Designing an antibody Fv against a bacterial GIY-YIG domain-containing protein

This site on a bacterial GIY-YIG domain-containing protein poses a problem of mixed chemistry. Lysines and arginines lie among exposed backbone groups, aromatic rings and a pair of acidic side chains, so a binder has to cover nonpolar surface while finding partners for the polar groups it takes out of water.

Target sequence: MAFYVYIMTNKPRGTLYCGQTDDINRRAWEHRNRLIKGFTYKYNCQMLVWYAGFDTREAAIDRERQIKNWTRAWKIDLVEKTNPEWRDLATALI

Starting Fv: VH: QVQLQQSGPRLVRPSQTLSLTCAISGDSVSNRKYEWSWIRQSPSRGLEWLGRTLRTSRWRNYYAVSVKSRITVNPDTSRNQFTLQLNSVTPEDTALYYCAREYSDDTIYGIFDYWGQGTLVTVSS VL: QSALTQPASVSGSPGQSITISCTGTSSDIGGYGYVSWYQQHPDKAPKVLLYDVSKRPSGVSSRFSGSKSGNTASLTISGLQAEDQADYHCSSEDSNNEVVFGGGTKLTVL

Folding the sequences together gives this model.
Amino acid sequence: MAFYVYIMTNKPRGTLYCGQTDDINRRAWEHRNRLIKGFTYKYNCQMLVWYAGFDTREAAIDRERQIKNWTRAWKIDLVEKTNPEWRDLATALI
Amino acid sequence: QVQLQQSGPRLVRPSQTLSLTCAISGDSVSNRKYEWSWIRQSPSRGLEWLGRTLRTSRWRNYYAVSVKSRITVNPDTSRNQFTLQLNSVTPEDTALYYCAREYSDDTIYGIFDYWGQGTLVTVSS
Amino acid sequence: QSALTQPASVSGSPGQSITISCTGTSSDIGGYGYVSWYQQHPDKAPKVLLYDVSKRPSGVSSRFSGSKSGNTASLTISGLQAEDQADYHCSSEDSNNEVVFGGGTKLTVL
Repeated sequence: MAFYVYIMTNKPRGTLYCGQTDDINRRAWEHRNRLIKGFTYKYNCQMLVWYAGFDTREAAIDRERQIKNWTRAWKIDLVEKTNPEWRDLATALI
Repeated sequence: QVQLQQSGPRLVRPSQTLSLTCAISGDSVSNRKYEWSWIRQSPSRGLEWLGRTLRTSRWRNYYAVSVKSRITVNPDTSRNQFTLQLNSVTPEDTALYYCAREYSDDTIYGIFDYWGQGTLVTVSS
Repeated sequence: QSALTQPASVSGSPGQSITISCTGTSSDIGGYGYVSWYQQHPDKAPKVLLYDVSKRPSGVSSRFSGSKSGNTASLTISGLQAEDQADYHCSSEDSNNEVVFGGGTKLTVL
């Protein structure tokens, strides 16, 4: 899988950011180290708490758009299905 | 228009359970965009958040550590209301109790945009 | 529950600007980025005045503005009016997702 949709947060059930990337390891590292200005920098979202892989960029972009339109409650529900303890998943990537 | 109407007894004896009800009109207690909180106010402690209930794939409850062992917040979808139960009360639980709707999105949460009228509960022997 | 520190009282004359501070820690205001302010008149429930540091709900005057630096948030009321005499409460959320309030500030308009 070459494309990813992911969710970043600043704490369990905190501020939520949904993004898309073709390199989940690099992108998670960049957010954790505050190298990307914008939303995650402003709200200190340094923890990768959910991601999913896709075979095409278009599929990843469609899913990202879908998730961004969800309510906060639905995004929390999505994260807790696979990550109920809100662990930083980036540690398992490296 | 959203309204939160509170009801419940105003005098409770020590060691008993404080029970209050918040009836909602103009919105649904199961609306996933909002969370439903109880907050109290006293001269010595100011405003204190007690706990919240919210609907995701199921009902979830979160409580302040200071009352976690004694508190329950229960939604009731059939009556479109939510209740507060606070067990084993002492005179320190004497306060003006409010229910409130909590607005929530990805960045903005913990905003109480509609409040009930308030219920002064006295805990006295 | 982390306490947010507000001055107990503040006063000003009509037409002046006043500022109310709200100081927390890196575990609330400093760490998570948002602050709300509530105005409370006697015998009434609090009313949200500002959220997300500086955003105003519909119907709130532009005389009310907010800012944040480090662990301290500020509410500024410009063009002070008699109706602004009230209690003002700040709030945030801590690392345990508990809502925390300041002790409140009584504003007196002289």

Binder residues carry H: for the heavy chain or L: for the light chain, and target residues have no prefix. Numbering runs sequentially along each chain and follows no antibody scheme. All structures and outcomes here are computed, with no experiment behind them.

In the starting model, CDR-H2 faces A73, D77 and E80, while CDR-H3 reaches L16, F39, Y43, R72 and K75. The light chain meets Y43 and the loop around K11. Each candidate makes one or two swaps in the reference, the best design so far, which is initially the starting Fv.

1. With H:R60Y and H:Y109F, the binder is predicted to grip about as tightly as the reference, which stays in place. H:R60 forms salt bridges with D77 and E80, whereas tyrosine only grazes them. H:F109 preserves the packing against G14 and R72, and L:Y34 gains hydrogen bonds to N10 and the T15 backbone. These gains may offset the lost bridges.

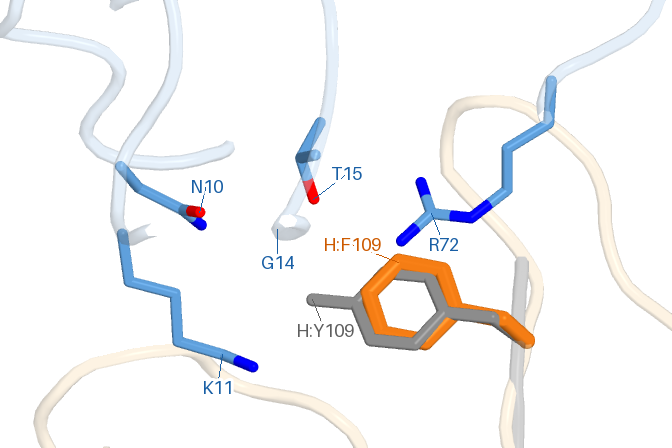
H:Y109F is shown near G14, T15 and R72, with the old side chain gray, the new one orange and target residues blue. Only one of the repeated predictions is pictured each time, with dashes for its possible hydrogen bonds; the discussion ignores those that don't recur across predictions.

2. The prediction places H:D105E with L:D52T below the reference. Beforehand, the H:D105 backbone hydrogen-bonds to R72, and L:D52 bonds to Y43. One swap lengthens an acid and the other removes one, but the candidate has no reliable pose to show which matters.

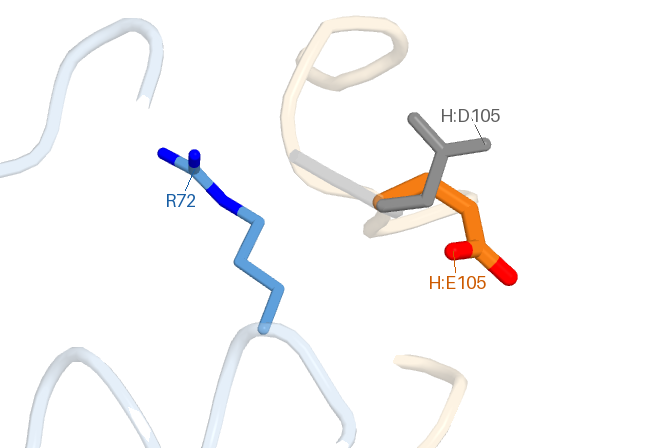
H:D105E is shown beside R72.

3. For H:T107D with H:I108T, predicted affinity is higher, and this candidate becomes the reference. H:D107 lies against F39 and Y43 as the threonine does, and neither residue at H:108 makes a lasting target contact. A more polar CDR-H3 may suit this lysine- and arginine-rich site, but the contacts neither explain the gain nor separate the swaps.

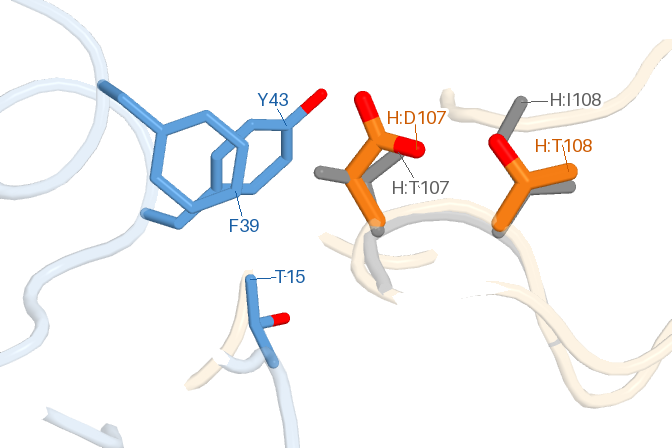
H:T107D and H:I108T are shown with T15, F39 and Y43.

4. Once H:S104F and L:D52W are made, the expected grip is about the same, and neither is kept. Hydrogen bonds from H:S104 to R72 and from L:D52 to Y43 give way to aromatic packing on the same partners. The pose also shifts, with H:D107 taking over from H:D106 the backbone bond to L16 and the packing against K75. The two arrangements seem to be a roughly even trade.

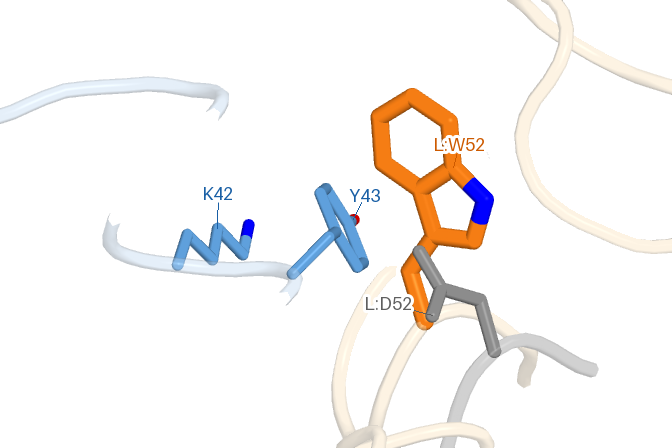
L:D52W is shown beside K42 and Y43.

5. Modelling puts L:G31Y far below the reference. This CDR-L1 glycine only brushes N44, and with tyrosine no dependable pose emerges. Glycine fits tight spaces and allows unusual backbone angles, so the ring may crowd the interface or distort the loop.

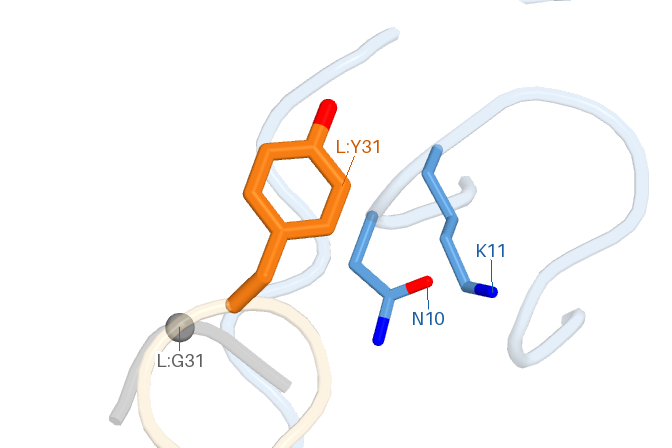
L:G31Y is laid onto the reference pose near N10 and K11.

6. The pair H:D107W and L:D94Q has lower predicted affinity than the reference. Tryptophan rests on F39 and Y43 as aspartate does, L:Q94 retains the backbone hydrogen bond to K11, and L:N97 adds a bond to the R13 backbone. These contacts do not account for the drop, though removing two negative charges near a basic surface could.

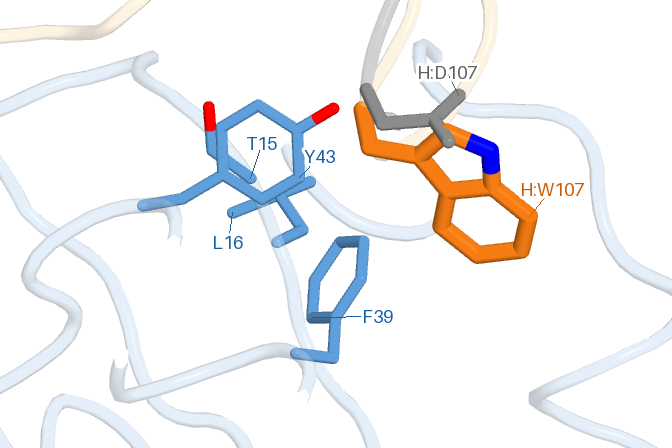
H:D107W is shown with T15, L16, F39 and Y43.

7. With L:Y32F and L:D52E, the binder is expected to hold more loosely than the reference. L:F32 still packs against N10 and K11, and L:E52 still bonds to Y43. H:T56 even gains a hydrogen bond to D77, while L:Y34 gains one to T15 and packs against Y43. The missing hydroxyl or the longer, more flexible acid may carry a cost that contacts alone do not reveal.

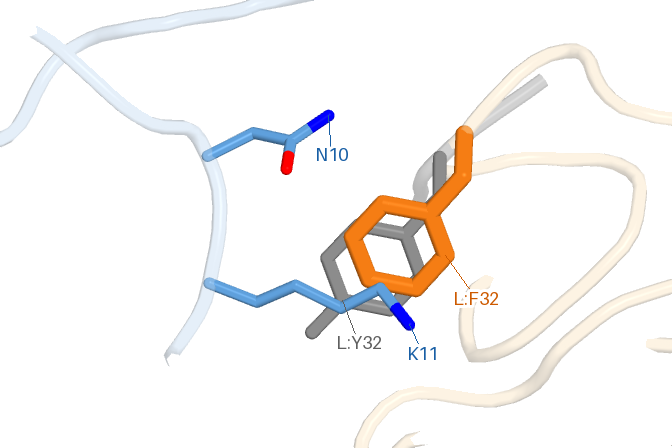
L:Y32F is shown beside N10 and K11.

8. The calculation ranks L:N97L far below the reference. This CDR-L3 asparagine hydrogen-bonds to K11 and the P12 backbone and rests against R13, whereas the leucine candidate cannot be placed with confidence. Leucine is similar in size, but its side chain cannot form hydrogen bonds, which suggests that the amide is what this loop needs.

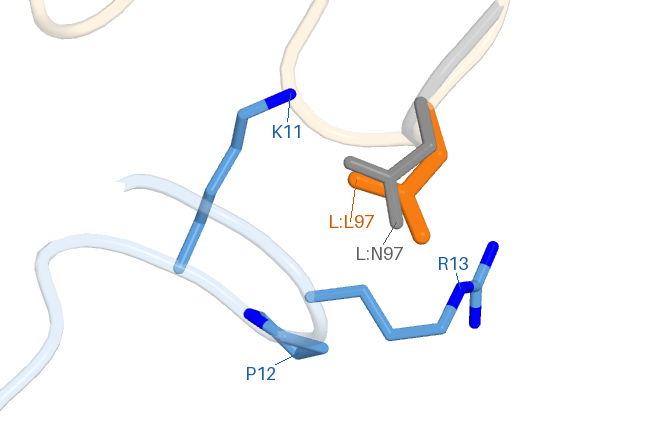
L:N97L is laid onto the reference pose beside K11, P12 and R13.

9. For H:D105N with H:D106K, computed affinity is similar, so the reference stands. Position H:105 exchanges a glancing contact with R72 for packing against T71. H:D106 has a backbone bond to L16 and a salt bridge to K75, whereas lysine lies against N69 instead. H:D107 leaves Y43, but the L:G31 backbone bonds to N44 and L:Y34 packs against T15 and Y43, so the light chain may compensate.

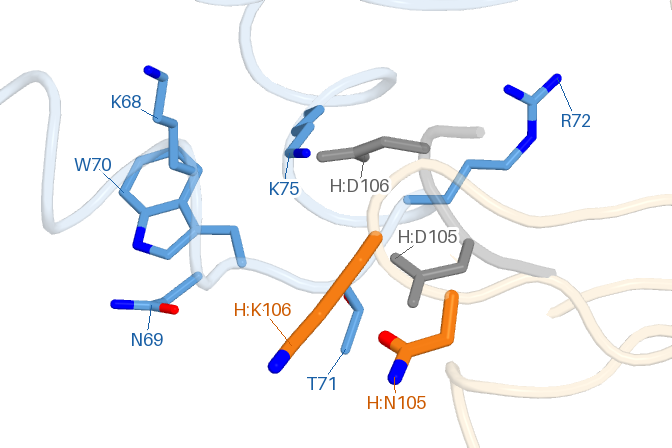
H:D105N and H:D106K are shown near N69, T71, R72 and K75, with the old binder laid onto the new pose.

10. Once H:Y109I is made, the binder is predicted to grip more tightly, and it becomes the reference. The tyrosine packs against G14 and R72 and hydrogen-bonds to T15, while isoleucine scarcely reaches them. The H:S104 bond to R72 and the H:D106 packing on L16 also go. In return, L:Y34 bonds to N10 and packs against K11, and H:T56 moves from packing on D77 to hydrogen-bonding with it. A smaller residue here may let neighbouring loops settle better.

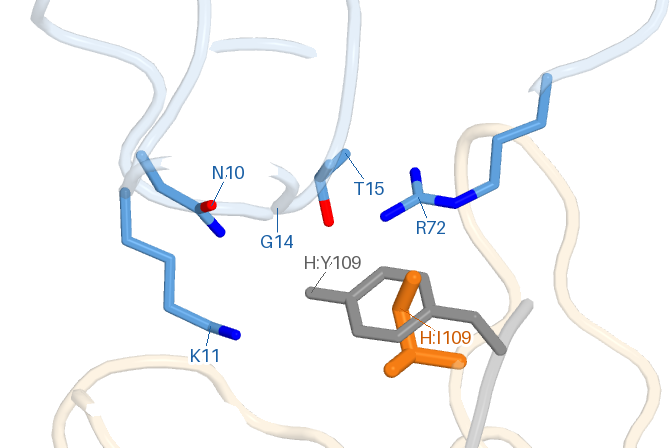
H:Y109I is shown with N10, K11, G14, T15 and R72.

11. Modelling places H:K33R level with the reference, which is retained. In CDR-H1, lysine skims T71 and arginine packs against it. The charge is unchanged, and the closer contact appears to add little.

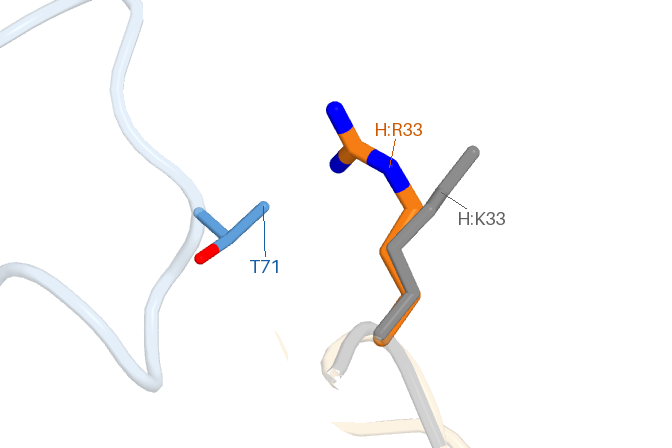
H:K33R is shown beside T71.

12. The candidate with H:R60G and H:D107L has far lower predicted affinity. Glycine gives up the salt bridges to D77 and E80, and H:T56 loses its hold on A73 and its bond to D77. Leucine keeps the packing on F39 and Y43, but L:D52 loses its bond to Y43, while CDR-H3 gains contacts with G14 and R72. Since candidate 1 tolerates losing the same bridges, the cause may be a loosened CDR-H2, the missing H:107 acid, or both.

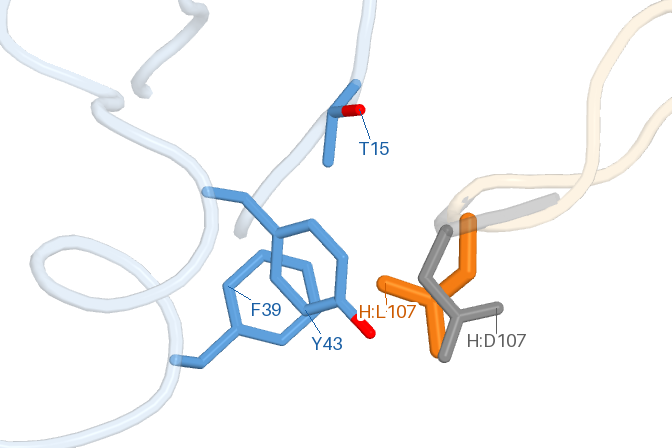
H:D107L is shown with T15, F39 and Y43.

13. With H:D107L and L:E93W, the modelled grip is looser than that of the reference. Leucine keeps Y43, loses F39 and bonds to T15 through its backbone. At L:93, the salt bridge to K11 becomes packing against K11, G14 and R72. The heavy chain gains some packing too, but L:Y34 loses contacts with N10, K11 and T15. Extra packing seems a poor substitute for this polar network, though either swap could be responsible.

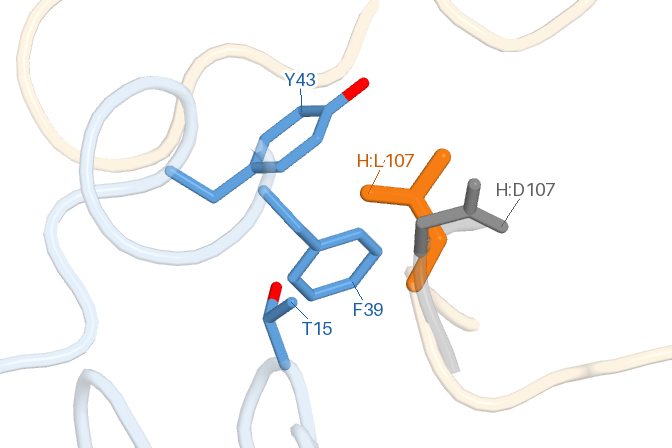
H:D107L is shown near T15, F39 and Y43.

14. The prediction puts H:S57Y with L:N97W far below the reference. H:S57 hydrogen-bonds to D77 through both backbone and side chain, and L:N97 bonds to K11 and P12. With bulky rings at both positions, no trustworthy pose is found. Candidate 8 suggests that losing the asparagine could suffice, so the effect of H:S57Y remains uncertain.

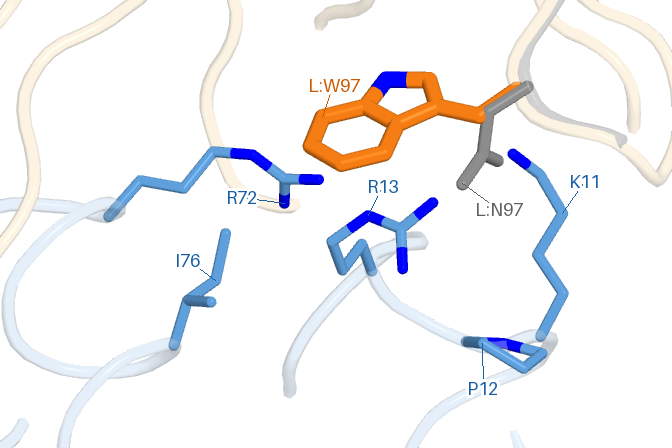
L:N97W is laid onto the reference pose near K11, P12, R13, R72 and I76.

15. For H:K33R with H:I111T, predicted affinity is higher, and both swaps enter the reference. Arginine, like lysine, only grazes T71 here, and H:111 has no stable target contact before or after. L:Y34 gains packing on Y43, while H:D106 loses its backbone bond to L16 and its packing on K75. Because H:K33R alone is neutral in candidate 11, the gain probably depends on H:I111T, alone or with the arginine, perhaps through the shape of CDR-H3.

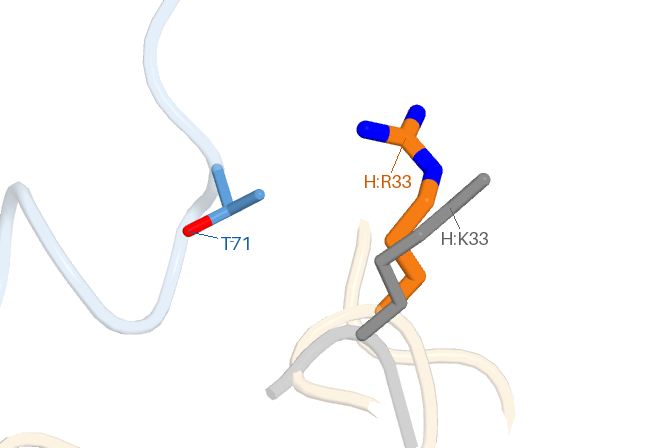
H:K33R is shown next to T71.

Candidate 15 is the best of the series and is predicted to bind far better than the start. It carries H:K33R, H:T107D, H:I108T, H:Y109I and H:I111T.

Final Fv: VH: QVQLQQSGPRLVRPSQTLSLTCAISGDSVSNRRYEWSWIRQSPSRGLEWLGRTLRTSRWRNYYAVSVKSRITVNPDTSRNQFTLQLNSVTPEDTALYYCAREYSDDDTIGTFDYWGQGTLVTVSS VL: QSALTQPASVSGSPGQSITISCTGTSSDIGGYGYVSWYQQHPDKAPKVLLYDVSKRPSGVSSRFSGSKSGNTASLTISGLQAEDQADYHCSSEDSNNEVVFGGGTKLTVL

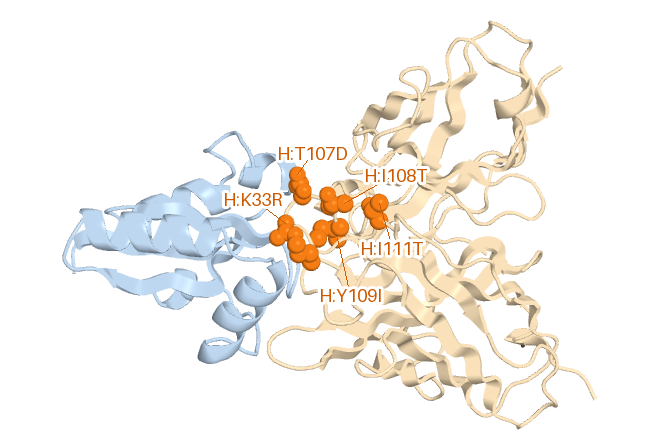
The final complex is shown with the target pale blue, the binder pale orange and side chains that differ from the start as orange spheres.

Against this target, the predictions favor well-fitted polar partners around the K11 loop. The clearest case is the amide at L:97, supported by an acid at L:93 and tyrosines at L:32 and L:34, with glycine retained at L:31. In the final model, aspartate at L:52 pairs with K42 and Y43. On the heavy chain, small hydroxyl residues at H:56 and H:57 bond to D77, H:R32 covers A73 and W74, and H:Y62 meets R13. Salt bridges join H:R60 to D77 and E80, and H:D106 to K75, although each residue can be replaced in some combinations without a net predicted loss.

In CDR-H3, the predictions favor isoleucine over tyrosine at H:109 and, on evidence from paired swaps, aspartate at H:107 and threonines at H:108 and H:111. They disfavor a bulky ring at L:31, hydrophobic replacements at L:97, and combinations that trade the H:107 acid for a hydrophobic side chain, even though it faces aromatic rings.